# Fitting a minibinder to the thioesterase THEM4

A phenylalanine at the end of a β-strand is the landmark of this site on acyl-coenzyme A thioesterase THEM4, from an unclassified member of candidate division Zixibacteria. A 63-residue minibinder lays its third strand alongside, pairing backbone to backbone.

Target sequence: MLEVARYSGCFVCGQKNDIGLKARFFFKDGKAVTEYTAEKRFEGYHGVFHGGITATLLDEVMIKALLAKDIYALTVELTVRFHKTVHVGQKLKLTGRVEKSKGRLYVTSGEVTSDDGELVATATGKYLEVKGDMKNKLLESLET

Starting binder: GYERILNPDALVDMEVTIRDLDDGKVIFRRIYRAKVKNPHLVRIPALSKYGFPGIEFTLRILA

This is the structural model for those sequences.
């Protein structure tokens, strides 16, 4: 299992973002994978984990499936379907994978399962591979 | 198309849509305009009341 690179100031994966999630991402069997505990500091309604944090974790795990393949990209579309409420304190497993591509455009899928095995959310994403100055900015943002 | 997101100083429109999956109706839609500089911090968390079962959230760059 190989750890996927991180961007130092990223809200999701950055180790230098003091308010971030500091999630770590791994690549195995064609999927990016991460685990995350639904922290109380991201509570939305009482006892409920903020759905926006679930969505941002899904976006990251899907784009990590590209980054693990040395593809540098930006999000152009994210669709999330919420199936079950995520409660504060629940342990989540997220996976993301590349489904198809055409030119620079990559289509991905992702899912979130709770530690009781229930599917809590699913996603699709569209990511555009970057070149030139924008790719250089991403490369400069990588943790060393 | 998407060539504007390759220029970090370009303004892009980001459409956020929330759909009720039971009847297919859009219950929230807003277009936000911003420069493309750090897209990893998508403004999804600003919609804290969404994320309940039966809801679809879509963010799309309207390049």
């Amino acid at each position: 299992m190989l750890e996927v690179a991180r961007y130092s100031g990223c809200f999701v994966c950055g180790q230098k973002n003091d308010i971030g999630l500091k999630a770590r991402f791994f690549f195995k069997d064609g999927k990016a994978v991460t685990e995350y505990t639904a922290e109380k500091r991201f509570e939305g309604y009482h006892g409920v984990f903020h759905g926006g944090i679930t969505a941002t974790l899904l976006d990251e795990v899907m784009i990590k499936a590209l980054l693990a393949k040395d593809i540098y990209a930006l999000t152009v579309e994210l669709t999330v379907r919420f199936h079950k409420t995520v409660h504060v304190g629940q342990k989540l497993k997220l996976t993301g994978r590349v489904e198809k591509s055409k030119g620079r455009l990559y289509v991905t899928s992702g899912e979130v399962t709770s530690d009781d095995g229930e599917l809590v959310a699913t996603a699709t994403g569209k990511y555009l591979e970057v070149k030139g100055d924008m790719k250089n900015k991403l490369l400069e943002s990588l943790e060393t | 198309g998407y060539e504007r997101i390759l220029n970090p100083d370009a303004l892009v429109d980001m459409e956020v849509t929330i759909r009720d999956l039971d009847d297919g109706k859009v219950i929230f839609r807003r277009i936000y305009r911003a420069k493309v500089k750090n897209p990893h911090l998508v403004r999804i968390p600003a919609l804290s009341k969404y994320g309940f079962p039966g809801i679809e959230f879509t963010l799309r760059i309207l390049a």

All structures and binding outcomes here are computed, not measured. Each variant mutates the best design so far, and only improvements carry forward.

## The paired strand and its flanking loops

Is threonine 58 to tryptophan good or bad for predicted binding? Bad. The binder's Thr58 hydrogen-bonds to target Thr79. Tryptophan instead rests against and hydrogen-bonds to target Glu77, which loses its contact with binder Arg60. The small hydroxyl probably suits this polar strand face better than a bulky ring.

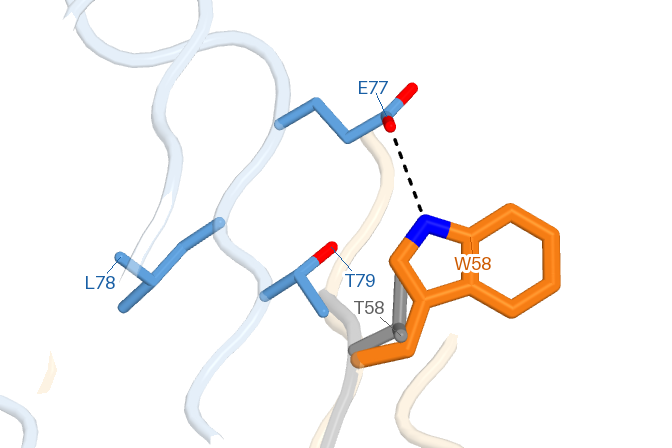
Threonine 58 to tryptophan, with the old side chain gray, the new one orange, and target Glu77, Leu78 and Thr79 blue. Throughout, dashed lines are the polar contacts of just the one model drawn; the discussion ignores those that don't recur across predictions.

Consider glycine 51 to glutamate, phenylalanine 57 to tyrosine and leucine 59 to aspartate: does predicted binding drop? Yes, steeply, and no reliable pose emerges. Binder Phe57 and Leu59 normally pair with target Val80 and Leu78. Polar groups may be costly beside these hydrophobic residues, though no single mutation can be blamed.

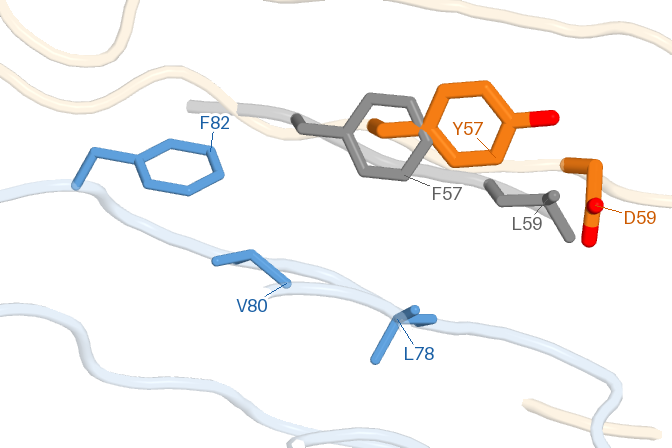
Phenylalanine 57 to tyrosine and leucine 59 to aspartate, overlaid on the earlier pose beside target Leu78, Val80 and Phe82.

True or false: isoleucine 5 to leucine would favor binding? False; predicted binding is about the same. Binder Ile5 lies against target Leu128, whereas leucine only grazes Leu74, Val76 and Met134. Contacts with target Lys137 and Tyr45 also lapse, suggesting that these loop interactions contribute little.

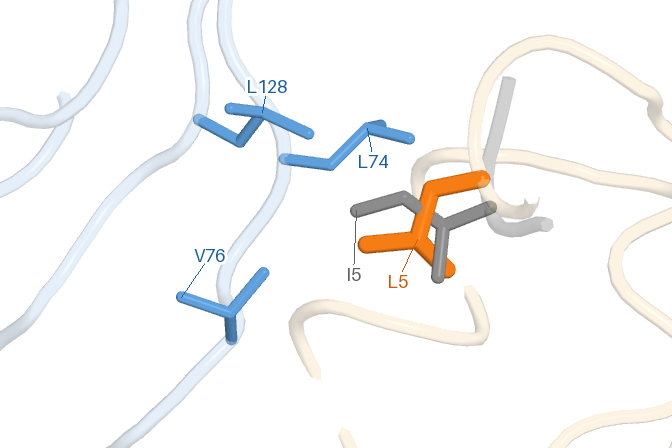
Isoleucine 5 to leucine, near target Leu74, Val76 and Leu128.

Would phenylalanine 52 to isoleucine, phenylalanine 57 to methionine and arginine 60 to tyrosine be expected to raise or lower binding? Lower it, most likely. The original side chains meet target Tyr45, Val80 and Glu77, respectively. Losing two phenyl rings may weaken packing, but the variant's placement is too uncertain to tell.

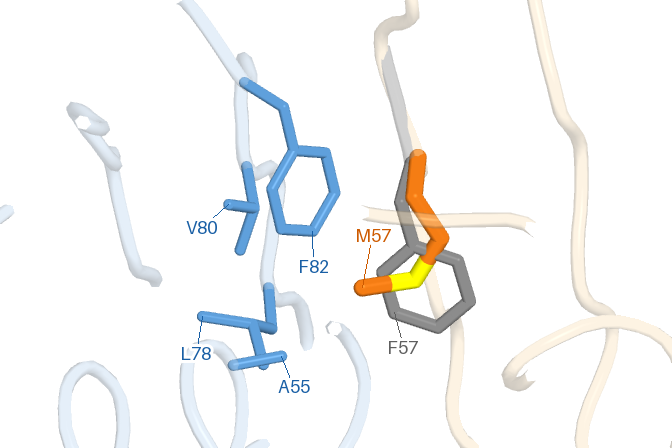
Phenylalanine 57 to methionine, among target Ala55, Leu78, Val80 and Phe82.

Would glutamate 56 to glutamine disrupt binding? No, modelled binding looks undisturbed. Glutamine still lies across target Thr79 and Arg81, replacing the salt bridge to Arg81 with a hydrogen bond, so the charge appears dispensable. Nearby, binder Thr58 loses its hydrogen bond while Ile55 gains contact with target Phe82.

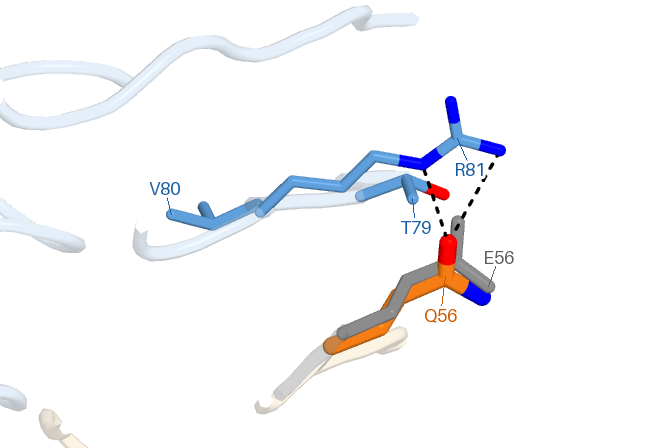
Glutamate 56 to glutamine, opposite target Thr79, Val80 and Arg81.

Are leucine 47 to asparagine, serine 48 to aspartate and isoleucine 61 to tyrosine good or bad together? Very bad for predicted binding, with no dependable pose. Originally, binder Ser48 and, faintly, Leu47 touch target His50, while Ile61 pairs with and packs against target Val76. Two patches change at once, and either could be responsible.

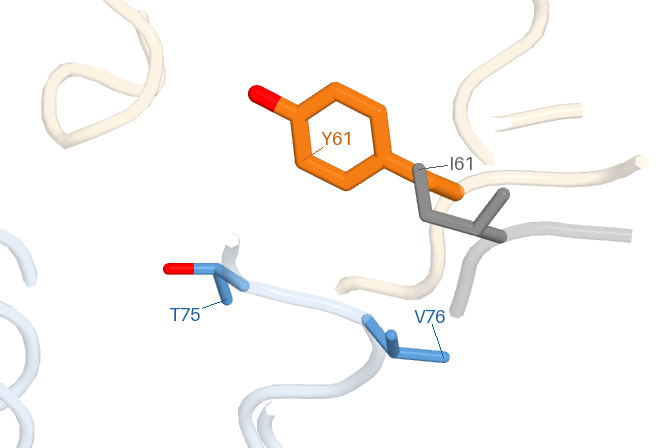
Isoleucine 61 to tyrosine, beside target Thr75 and Val76.

Judge the phenylalanine 52 to tryptophan variant: does predicted binding drop? No, it holds steady. The larger ring keeps target Tyr45 and reaches Val48 and Thr85, while binder Leu6 leaves target Val130. Wider contact at one position need not improve the whole interface.

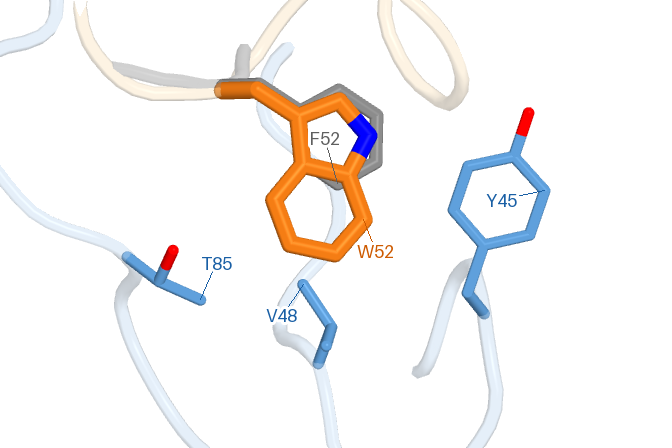
Phenylalanine 52 to tryptophan, with target Tyr45, Val48 and Thr85.

True or false: valine 36 to phenylalanine would favor binding? False; the prediction hardly moves. Binder Val36 skims target Leu74 and Met134, and phenylalanine merely skims Thr75, apparently finding no pocket. Binder Ile5 gains contact with target Leu74, while binder Lys49 loses target Tyr45.

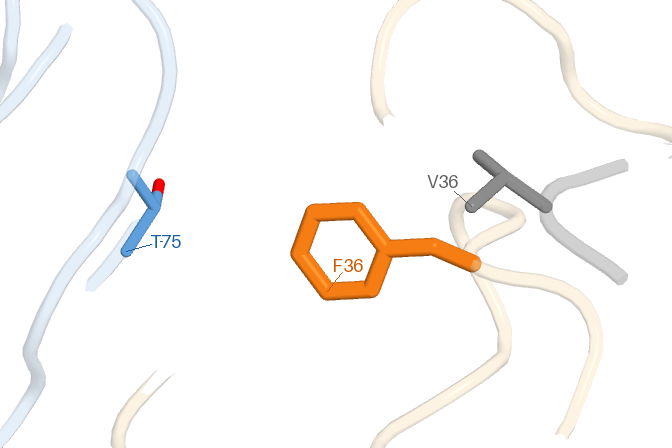
Valine 36 to phenylalanine near target Thr75, with the old binder overlaid on the new pose.

Should glycine 51 to tyrosine, phenylalanine 57 to aspartate and threonine 58 to serine raise or lower predicted binding? Lower it, by a wide margin, leaving the pose unresolved. The binder gives up the ring that covers target Val80 and trims the partner of target Thr79. A charge on that hydrophobic patch is a plausible cause, though it is not tested alone.

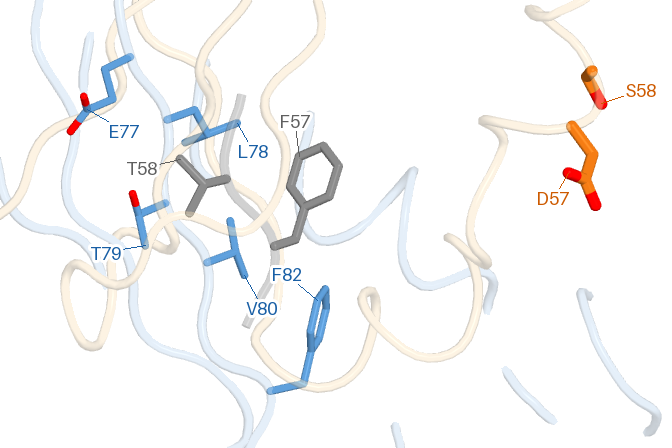
Phenylalanine 57 to aspartate and threonine 58 to serine, overlaid on the earlier pose along target Glu77 to Val80 and Phe82.

Would valine 36 to isoleucine, leucine 47 to asparagine and glycine 54 to tryptophan disrupt binding? Yes, predicted binding is badly disrupted, and no trustworthy complex forms. Binder Gly54 makes a backbone hydrogen bond with target Phe82, where tryptophan may not fit. Yet Asn47 also appears in an earlier large loss, so it remains a suspect.

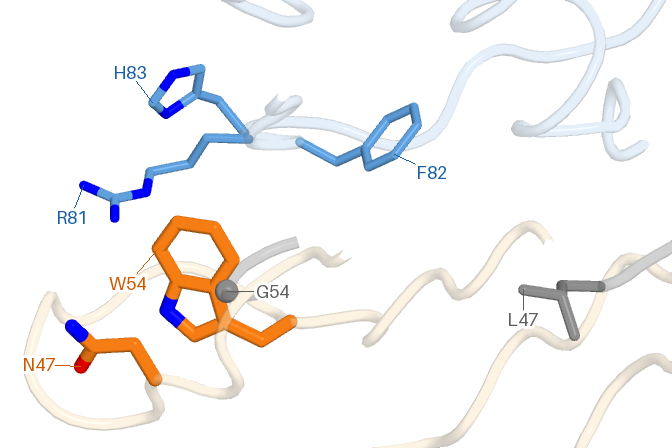
Glycine 54 to tryptophan and leucine 47 to asparagine, with target Arg81, Phe82 and His83.

Are alanine 10 to aspartate, leucine 21 to methionine and isoleucine 55 to threonine good or bad together? Very good for predicted binding, and all three carry forward. Their own contacts do not explain why: position 10 still has no steady partner, Met21 keeps target Arg81, and Thr55 keeps the backbone bond to target Phe82.

Elsewhere, binder Arg43 gains a salt bridge to target Asp59 and binder Val36 settles against target Leu74, while contacts with target Leu128, Val130 and His50 fade. The binder may be seated differently, but no one mutation can take the credit.

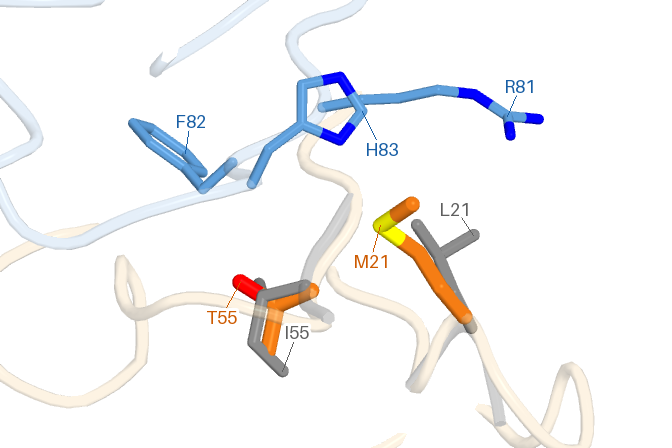
Isoleucine 55 to threonine and leucine 21 to methionine, with target Arg81, Phe82 and His83.

## The binder's helix and the surrounding loops

Consider glycine 51 to leucine, proline 53 to asparagine and leucine 59 to tryptophan: does predicted binding drop? Yes. Leu51 meets the target's Gly51 and Phe82, Asn53 hydrogen-bonds to target Thr85, and Trp59 covers target Thr75, Val76 and Leu78. However, binder His40 and Arg43 lose target Phe11 and Asp59, so the added bulk may displace the helix.

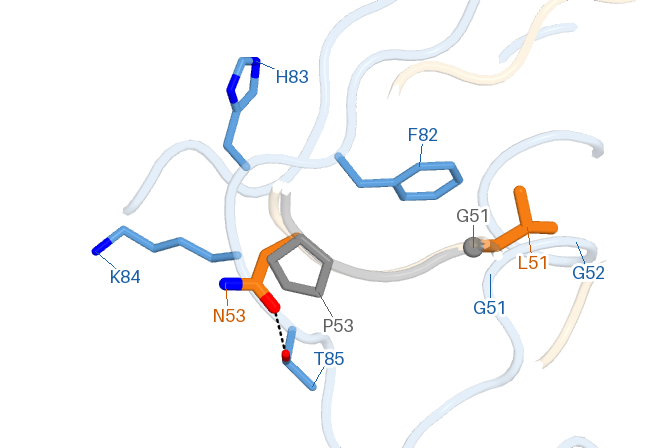
Proline 53 to asparagine and glycine 51 to leucine, with target Gly51, Gly52 and Phe82 to Thr85.

True or false: isoleucine 5 to valine, histidine 40 to arginine and phenylalanine 52 to tryptophan would favor binding? False; they are predicted to weaken it. Arg40 loses the histidine's contact with target Phe11, the binder shifts, and its Arg43 leaves target Asp59 and Leu78. Positions 5 and 52 remain marginal, which points tentatively to the helix mutation.

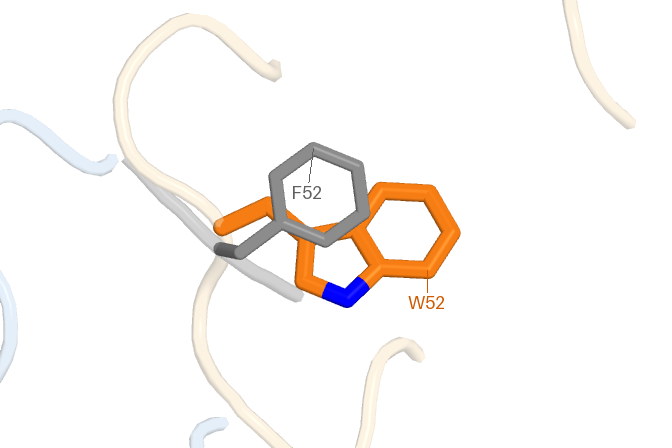
Phenylalanine 52 to tryptophan, with no target residue close enough to draw.

Would aspartate 22 to glutamate be expected to raise or lower binding? Lower it, most likely. Neither acid has a steady target partner, yet binder His40 and Arg43 again let go of target Phe11 and Asp59. The contacts do not reveal how one extra methylene causes this.

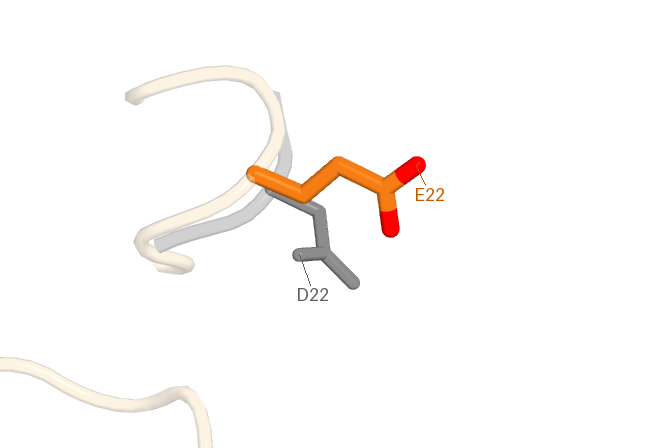
Aspartate 22 to glutamate, with no target residue in drawing range.

Would phenylalanine 52 to lysine disrupt binding? No, it enhances predicted binding and is kept. In the best design so far, Phe52 only brushes target Phe82, as does lysine, so a polar side chain may suit this little-engaged position. The new contacts lie elsewhere: binder Leu6 meets target Leu128, Asn7 meets target Met134, and Asp9 forms a salt bridge with target Lys137. Binder Phe57 loses its packing against target Val80.

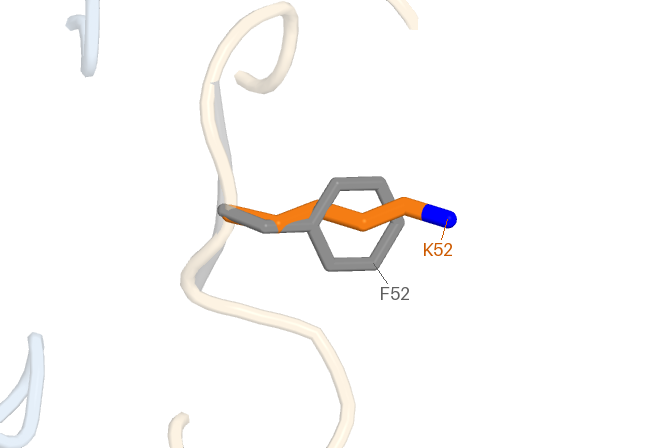
Phenylalanine 52 to lysine, with no target residue near enough to show.

Are isoleucine 5 to valine, methionine 21 to leucine and lysine 52 to leucine good or bad together? Very bad for predicted binding. Position 5 loses target Met134, while positions 21 and 52 keep their contacts. Binder Leu6 leaves target Leu128, and Arg43 loses target Ala55 and Thr56. Replacing two retained mutations may matter, but the effects cannot be separated.

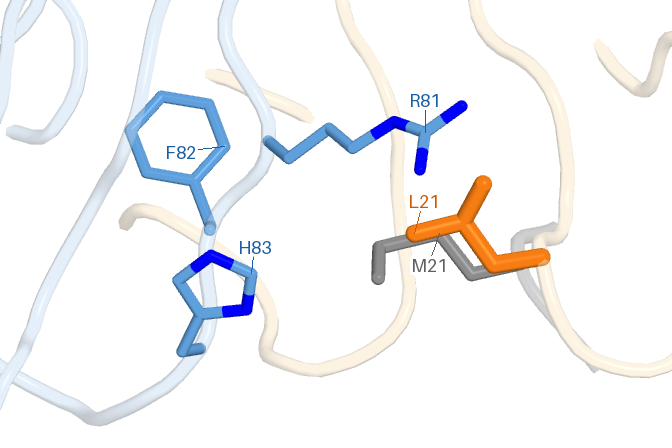
Methionine 21 to leucine, beside target Arg81, Phe82 and His83.

Judge the aspartate 23 to threonine variant: does predicted binding drop? No, it holds steady. Neither residue makes lasting contact with the target, and the interface is unchanged, so this loop charge seems unimportant.

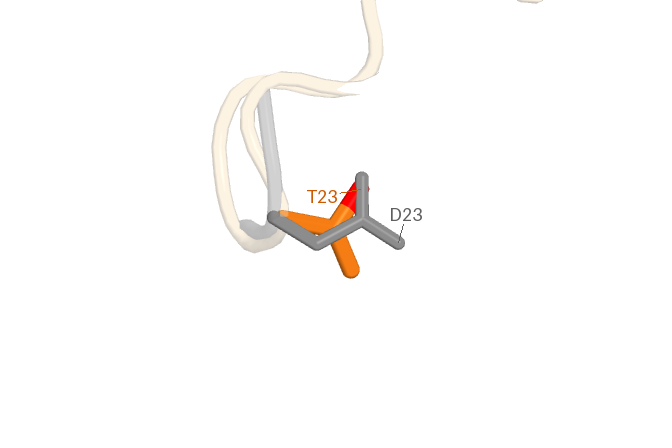
Aspartate 23 to threonine, with no target residue close enough to appear.

True or false: arginine 43 to isoleucine would favor binding? True, by prediction, and the mutation is kept. Binder Arg43 touches target Ala55, Thr56, Asp59 and Leu78, hydrogen-bonding to Thr56 and forming a salt bridge with Asp59. Isoleucine gives up those bonds and sits against target Gly52 and Leu78.

Meanwhile binder Phe57 regains target Val80, Tyr50 reaches target Tyr45, and Pro8 reaches target Leu138. Burying a charge means stripping away its water, so a compact hydrophobic residue may fit here at less cost.

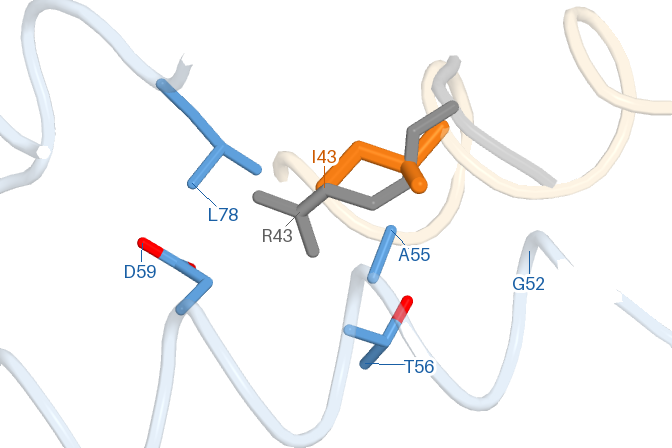
Arginine 43 to isoleucine, among target Gly52, Ala55, Thr56, Asp59 and Leu78.

Would proline 53 to tyrosine be expected to raise or lower binding? Neither; it likely leaves binding unchanged. Binder Pro53 spans target His83, Lys84 and Thr85, whereas tyrosine keeps only Lys84, and binder Tyr50 loses target Tyr45. This rim of the site appears tolerant.

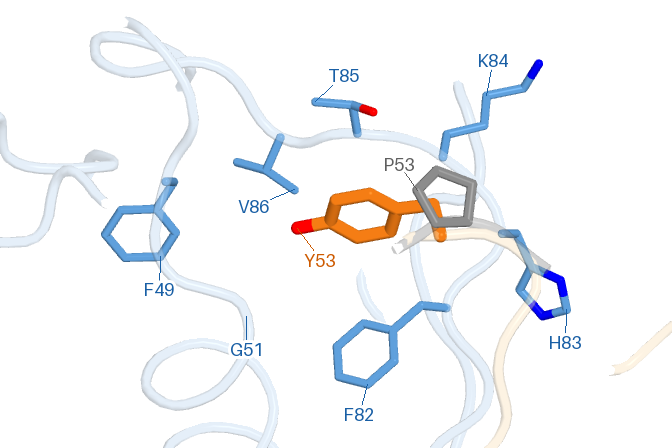
Proline 53 to tyrosine, with target Phe49, Gly51 and Phe82 to Val86.

## The whole interface

The best design overall carries alanine 10 to aspartate, leucine 21 to methionine, arginine 43 to isoleucine, phenylalanine 52 to lysine and isoleucine 55 to threonine. It is predicted to bind far better than the starting binder, with a confidently modelled interface.

Final binder: GYERILNPDDLVDMEVTIRDMDDGKVIFRRIYRAKVKNPHLVIIPALSKYGKPGTEFTLRILA

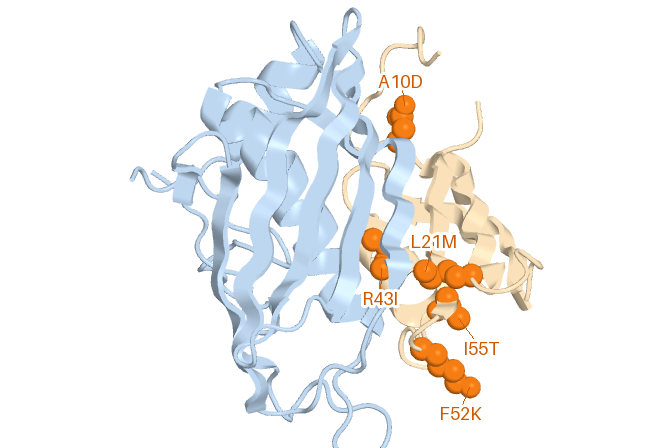
The final complex, with the target pale blue, the binder pale orange, and side chains that differ from the start as orange spheres.

The predictions favor a binder whose strand, from Gly54 to Ile61, pairs with the backbone of target Phe82, Val80, Leu78 and Val76. It keeps glycine at 54 and hydrophobic residues at 57, 59 and 61, although these positions are tested only in combinations. On the polar face, threonine at 58 suits target Thr79, and either glutamate or glutamine at 56 suits target Arg81.

On the binder's helix, they favor compact, hydrophobic Ile43 against target Gly52 and Leu78, in a design where His40 and Ile44 meet target Phe11 and nearby Leu47 meets target Phe82. The binder's first loop adds packing around target Leu128 and Met134 and a salt bridge to Lys137. Lysine is favored at binder position 52, and Asp10, Met21 and Thr55 are favored as a set.

The predictions argue against tryptophan at 58 and against combinations that crowd the strand, make its hydrophobic positions or Leu47 polar, or replace His40. Extra contacts, even a salt bridge, appear worthwhile only when helix and strand can sit comfortably on the target together.